The starting design was a nanobody modelled against a bacterial macro domain-containing protein.

Target: MGENEIFVFGSNVNGYHGGGAARFAMNNFGAVWGNGEGLQGSSYAIPTMEGLDNMQNAVKRFYLFARAHENYKFYVTPIACGIAGYKPEEIAPMFLEIAHLDNVFLPLSFWKVLTDKMLQL

Starting nanobody: QVQLVESGGGLVQAGASLRLSCAASGSISDIYTYAMGWYRQAPGKQRELVAAILMDFGLTNYADSVKGRFTISRDRAKNMVYLQMNSLKPEDTAVYYCNFYQFDDDEDYESWGQGTQVTVSS

In silico complex, binder last:
Amino acid sequence: MGENEIFVFGSNVNGYHGGGAARFAMNNFGAVWGNGEGLQGSSYAIPTMEGLDNMQNAVKRFYLFARAHENYKFYVTPIACGIAGYKPEEIAPMFLEIAHLDNVFLPLSFWKVLTDKMLQL
Amino acid sequence: QVQLVESGGGLVQAGASLRLSCAASGSISDIYTYAMGWYRQAPGKQRELVAAILMDFGLTNYADSVKGRFTISRDRAKNMVYLQMNSLKPEDTAVYYCNFYQFDDDEDYESWGQGTQVTVSS
């Protein structure tokens, strides 16, 4: 994997990467224990466990970062949809603006939600 | 409940090539992220990562000892992963295990194949 390919995963704010996508990111993409947000190695952490308002703000910070780093390709996992307990229908709308960036790749479960919402309109 | 079947191992001389294959079957979620890959274990040693690939995106990770010699690839539609092993060395001798790793933010599921022997003679 090239240094410009970034694995985007959901994290707790303290960066305790003990399981799931966070542990995978530590083992494979250079995520850093104790770092709960932002670029780390070939990965990017989005805090997902501090409520929807805080998560939406973190997703906005990710958007600004991704837009400012057009040379990176960001591969987004279905964040917040595991132990945090949210469903893709609740989270994917936060990524609507991000979906227009050429350098961000969303998971299929989020695209299904975004596509379904467009058809209902 | 994912089952893995490896194939392609064997005995070869140093400098030769081998290609390993692994097929995954069973209940594979379409809303979680999952990786497939290869680990190896030589006698008396711990099982170590060789290569992994994210099946949706194709992102790869390699152990330093195999970079430039081994290539992992996937067929996402068939849930298959392949390991092309070039320029084999005696140090590559091990049982190679296919691995399936499915995860969300915090929880994961892991499954292993039975292993296929690769032996590289000097």

Numbering runs sequentially along each chain, without an antibody scheme, and all mutations are the binder's. Its CDR2 covered a largely hydrophobic target surface around Phe7 and Tyr75, CDR3 lay along the glycine-rich target loops around Gly20 and Gly82, and CDR1 reached target Phe24, Ser109 and Lys112. All structures and binding changes here were computed, not observed.

The first variant was I31V + F57M. Ile31 had touched target Ser109, and Phe57 target Tyr75, Val76, Phe105 and Leu106. Relative to the start, predicted binding was about the same, so neither mutation was kept. Val31 grazed target Pro78, while Met57 met target Tyr75, Val76 and Thr77. Flexible methionine may partly substitute for the ring.

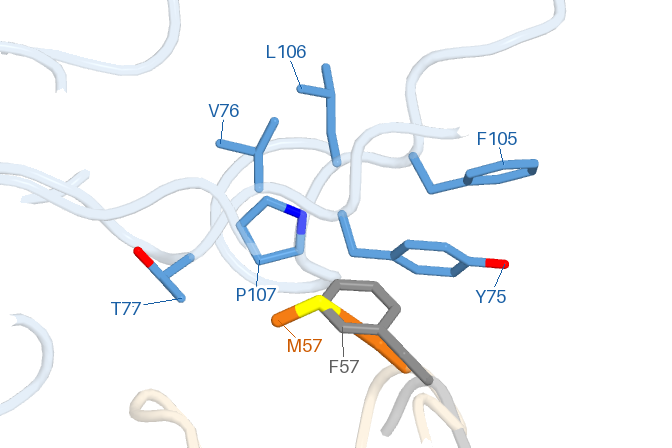
F57M (old side chain gray, new orange) beside target Tyr75, Val76, Thr77 and Phe105 (blue). Each close-up shows one of several predicted models, with close polar atoms joined by dashes; only those that persist from model to model count as bonds in the text.

L59Y + D105I replaced a leucine resting against target Met1, Glu5 and Tyr75, and an aspartate that touched target Ile79 and hydrogen-bonded to the Ala80 backbone. I read the prediction as a loss for binding. The variant could not be placed reliably; crowding at 59 or the missing hydrogen bond could be responsible.

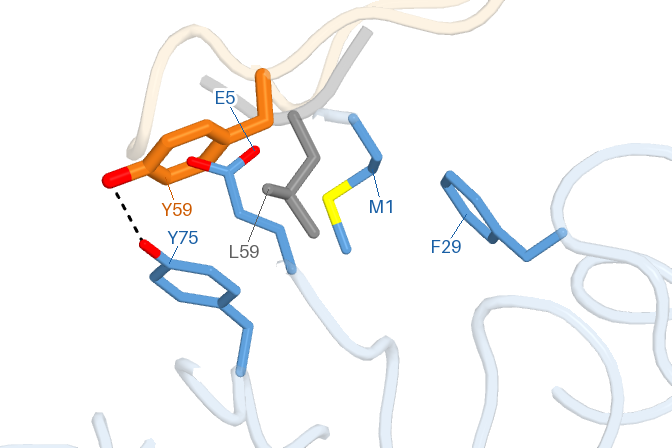
L59Y with target Met1, Glu5, Phe29 and Tyr75.

F57P + N61R + E107L changed the same phenylalanine, an asparagine hydrogen-bonded to target Asn28, and a glutamate brushing target Gly20 and Ile83. The modelled interaction suffered. No dependable pose emerged, though proline plausibly constrained CDR2 while covering less surface.

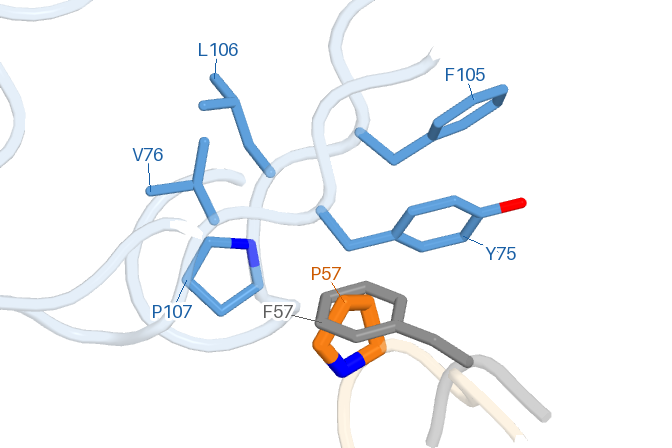
F57P with target Tyr75, Val76 and Phe105 through Pro107.

F57I tested the ring against target Tyr75 and Phe105 by itself. The computed verdict was a loss. Its placement was uncertain. Hydrophobicity alone seemed insufficient: isoleucine branches near the backbone and may lack the reach of phenylalanine or methionine.

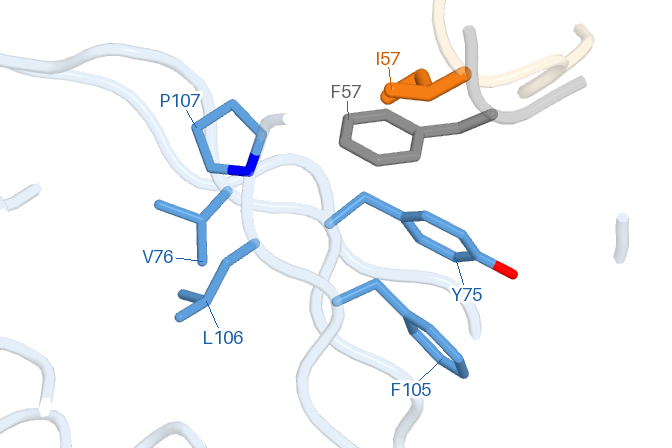
F57I with target Tyr75, Val76 and Phe105 through Pro107.

L59I exchanged the leucine beside target Met1, Glu5 and Tyr75 for its isomer. It was expected to bind more weakly than the working design, still the starting sequence. The model found no convincing arrangement, hinting that shape mattered here.

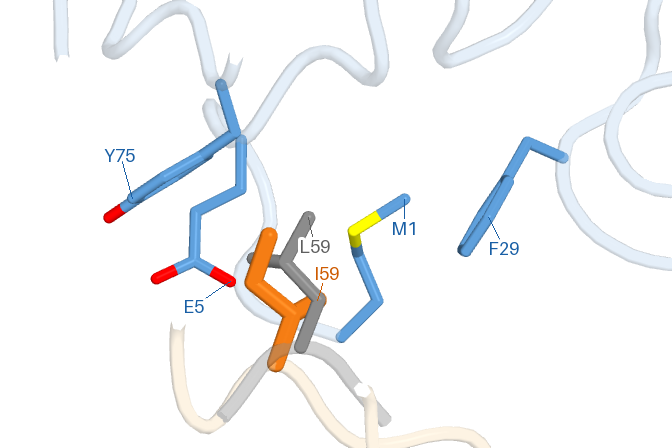
L59I with target Met1, Glu5, Phe29 and Tyr75.

In Y101L + D106W, Tyr101 had hydrogen-bonded to target Arg23 and touched Phe24, while Asp106 had only skimmed target Gly19, Gly20 and Ile83. Predicted binding was far better, and this became the working design. Leu101 kept target Phe24, Trp106 reached target Met49, Ala80 and Gly85, and binder Tyr32 gained target Ile83. Extra buried surface may have helped, but neither mutation can take sole credit.

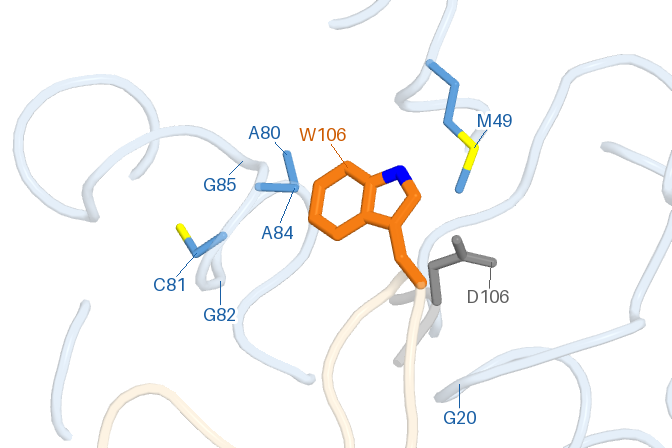
D106W with target Gly20, Met49, Ala80 and Gly85.

D56E lengthened an aspartate that had no consistent target contact. I took the prediction as a gain, and it joined the working design. Glu56 touched target Pro107 and hydrogen-bonded to the Leu108 backbone, while binder Phe57 picked up target Phe105 and Pro107. The extra methylene probably brought the carboxylate within reach.

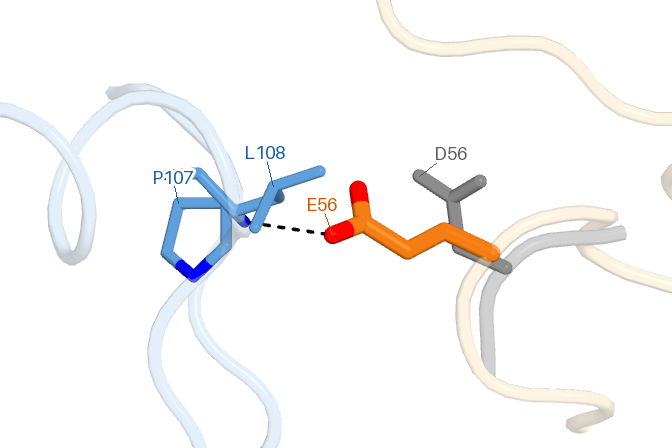
D56E with target Pro107 and Leu108.

L59I was tried again on this background, where the leucine still met target Met1, Glu5 and Tyr75. The computed interaction suffered. Ile59 retained target Met1 and Tyr75 but lost Glu5, and contacts shifted around binder Tyr32 and Trp106. Leucine's branching apparently fitted better in both backgrounds.

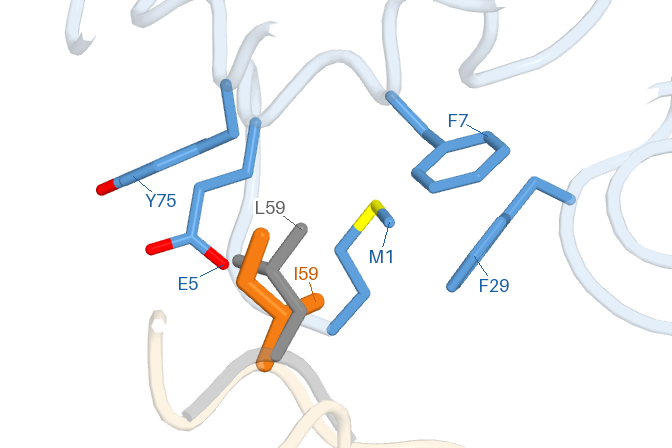
L59I with target Met1, Glu5, Phe7 and Tyr75.

A35P + N61G + F103D altered an alanine against target Phe24, the partner of target Asn28, and a phenylalanine nestled among target Phe7, Gly20, Ala21 and Phe24. The model's verdict was a large loss. No trustworthy pose remained. A charge in that nonpolar site would be costly, though proline or glycine could also have disturbed the backbone.

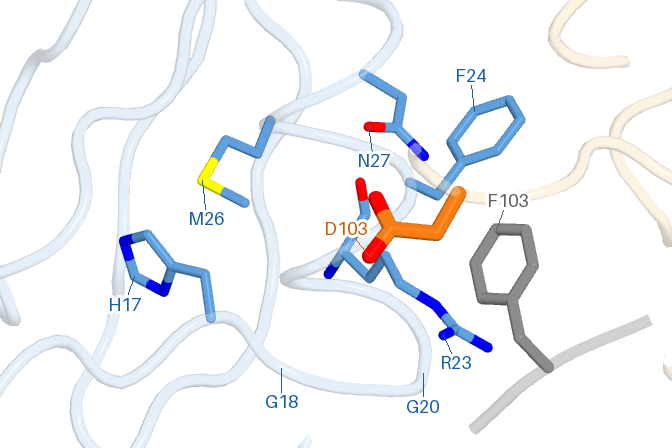
F103D, laid onto the earlier design's pose, with target Gly20, Arg23 and Phe24.

Next came F57W + T60W + D104L. Phe57 had spanned target Tyr75, Val76 and Phe105 through Pro107; Thr60 had hydrogen-bonded to target Met1; Asp104 had touched target Gly82 and bonded to the Ala21 and Ile83 backbones. Weaker binding than the working design was predicted. Trp60 and Leu104 added contacts and kept their main-chain bonds, but the bond to target Ile83 disappeared. Trp57 lost target Phe105 through Pro107, and binder Glu56 lost its partners, suggesting that extra bulk displaced CDR2.

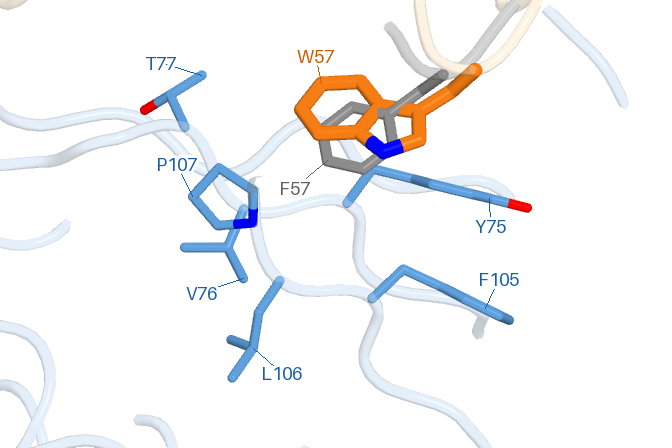
F57W with target Tyr75 through Thr77 and Phe105 through Pro107.

F103V + W106F shrank the ring among target Phe7, Gly20, Ala21 and Phe24, and the one against target Met49, Ala80 and Gly85. Relative to the working design, modelled binding was far worse. Val103 lost both target phenylalanines, and Phe106 kept only target Met49. Valine was probably too short for its site, although it was not tested alone.

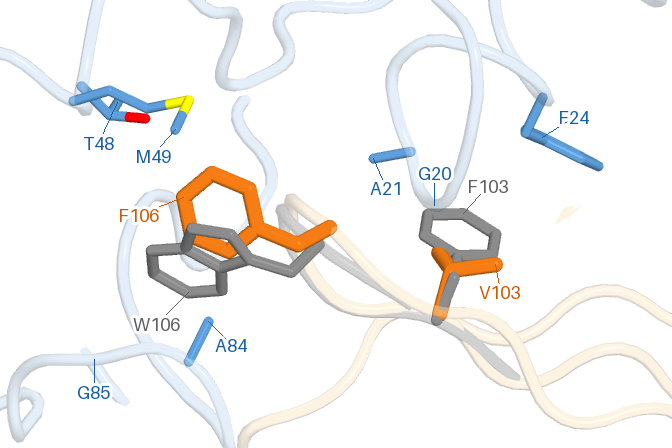
F103V and W106F with target Gly20, Ala21, Phe24 and Met49.

D105W replaced an aspartate that by now touched target Gly10 and Ile79 and hydrogen-bonded to Thr48 and the Ala80 backbone. I read the prediction as a large loss. Trp105 bonded instead to target Thr77 and the Pro78 backbone, and binder Trp106 lost target Ala80. The site likely suited a compact carboxylate, whose hydrogen bonds the bulky indole could not reproduce.

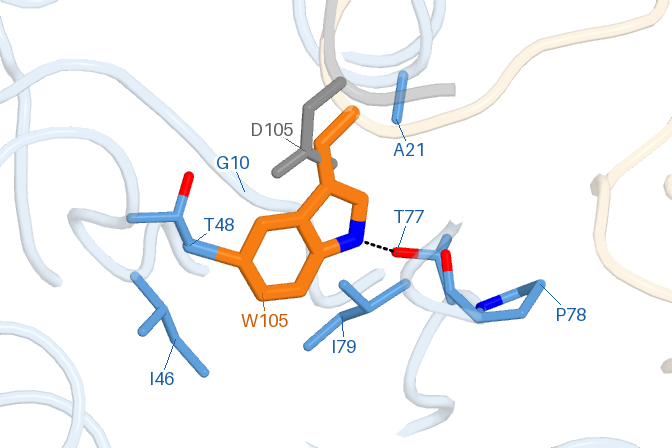
D105W with target Gly10, Thr48, Thr77, Pro78 and Ile79.

Y32L + E56W + F103K removed the tyrosine against target Ile83, the glutamate at target Pro107 and Leu108, and the ring between target Phe7 and Phe24. The predicted interaction suffered greatly. The complex could not be modelled with certainty. Burying lysine's charge is one plausible cause, and losing Glu56's hydrogen bond another.

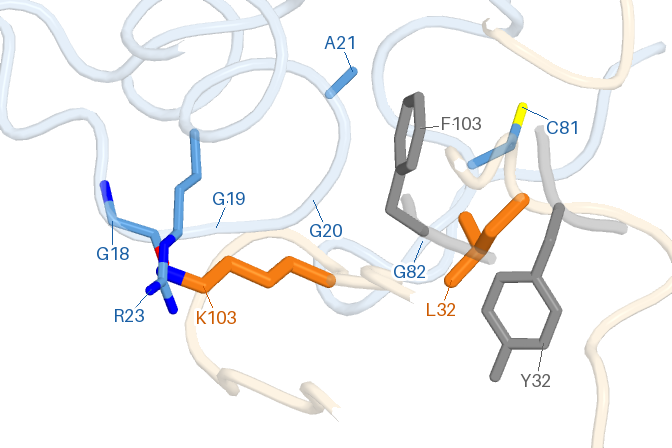
F103K and Y32L with target Gly20, Ala21, Arg23 and Gly82.

W106E put an acid in place of the ring against target Met49, Ala80 and Gly85. The computed verdict was neutral, and the working design stayed unchanged. Glu106 still touched target Met49 and made a main-chain hydrogen bond with target Gly20, perhaps offsetting the lost surface. Tryptophan thus looked dispensable.

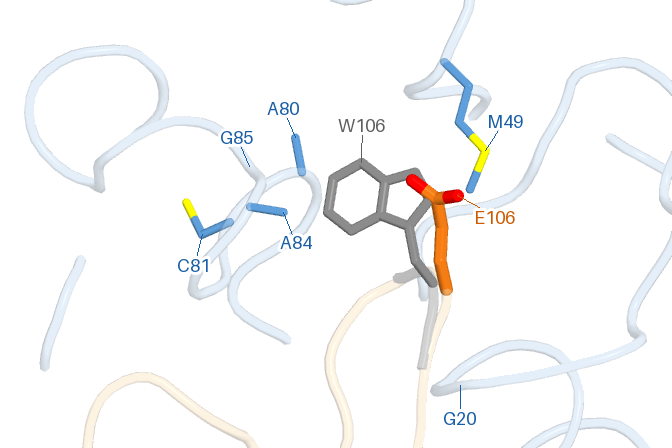
W106E with target Gly20, Met49, Ala80 and Gly85.

L59M + F103L changed the leucine by target Met1, Glu5 and Tyr75 and the ring by target Phe7, Gly20, Ala21 and Phe24. Much weaker binding was expected. Met59 left target Met1 and reached Ile6, Phe7 and Phe29, while Leu103 lost target Gly20. Binder Phe57 and Trp106 also shed contacts, so these modest swaps may have shifted both loops.

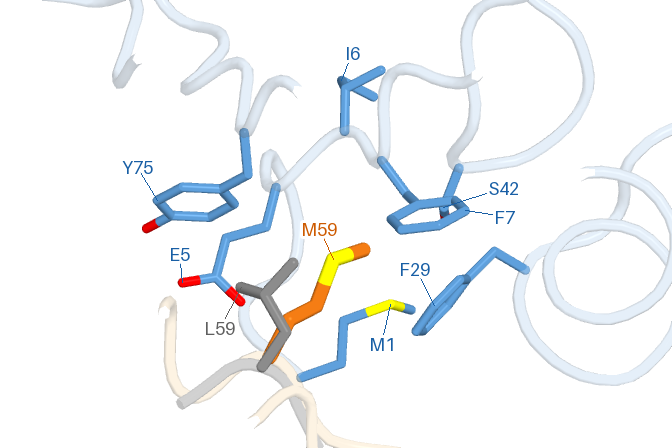
L59M with target Met1, Glu5, Ile6, Phe7, Phe29 and Tyr75.

In Y34K + L54I + W106E, Tyr34 had lacked a stable target contact, Leu54 had lain against target Phe7, Phe24 and Phe29, and Trp106 against target Met49, Ala80 and Gly85. Predicted binding improved, and all three were kept. Lys34 also lacked a stable contact, Ile54 met the same rings, and Glu106 behaved as before. Since W106E alone was neutral, the gain presumably involved the other mutations, but the contacts do not explain it.

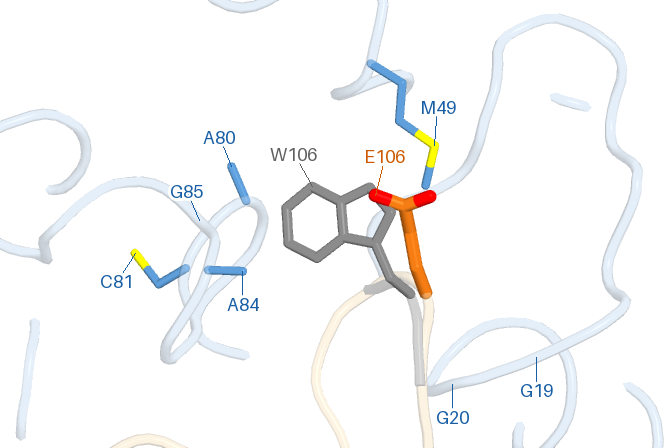
W106E with target Gly19, Gly20, Met49 and Ala80.

The best design overall carried Y34K + L54I + D56E + Y101L + D106E and was predicted to bind far better than the start, with a confidently modelled interface.

Final nanobody: QVQLVESGGGLVQAGASLRLSCAASGSISDIYTKAMGWYRQAPGKQRELVAAIIMEFGLTNYADSVKGRFTISRDRAKNMVYLQMNSLKPEDTAVYYCNFLQFDDEEDYESWGQGTQVTVSS

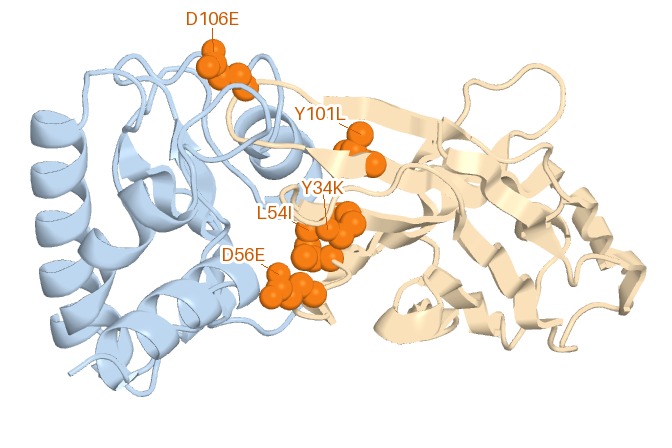
The final complex, with the target pale blue, the binder pale orange and side chains differing from the start as orange spheres.

For this target, the predictions favor hydrophobic cover over its Phe7, Phe24 and Phe29, supplied by binder Ile54, Leu101 and Phe103. Every variant replacing Phe103 fared far worse, although each carried other mutations. Beside target Tyr75, they favor phenylalanine at binder position 57, with methionine apparently tolerated, and leucine at 59. Polar anchors complete the interface: binder Glu56 reaching the target Leu108 backbone, compact Asp105 bonding to target Thr48 and Ala80, and the untested Asp108 pairing with target Arg23. Binder position 106 accepted tryptophan or glutamate against target Met49. The predictions argue against isoleucine at 57 or 59 and bulk at 105, and, less cleanly, against smaller or charged residues at 103.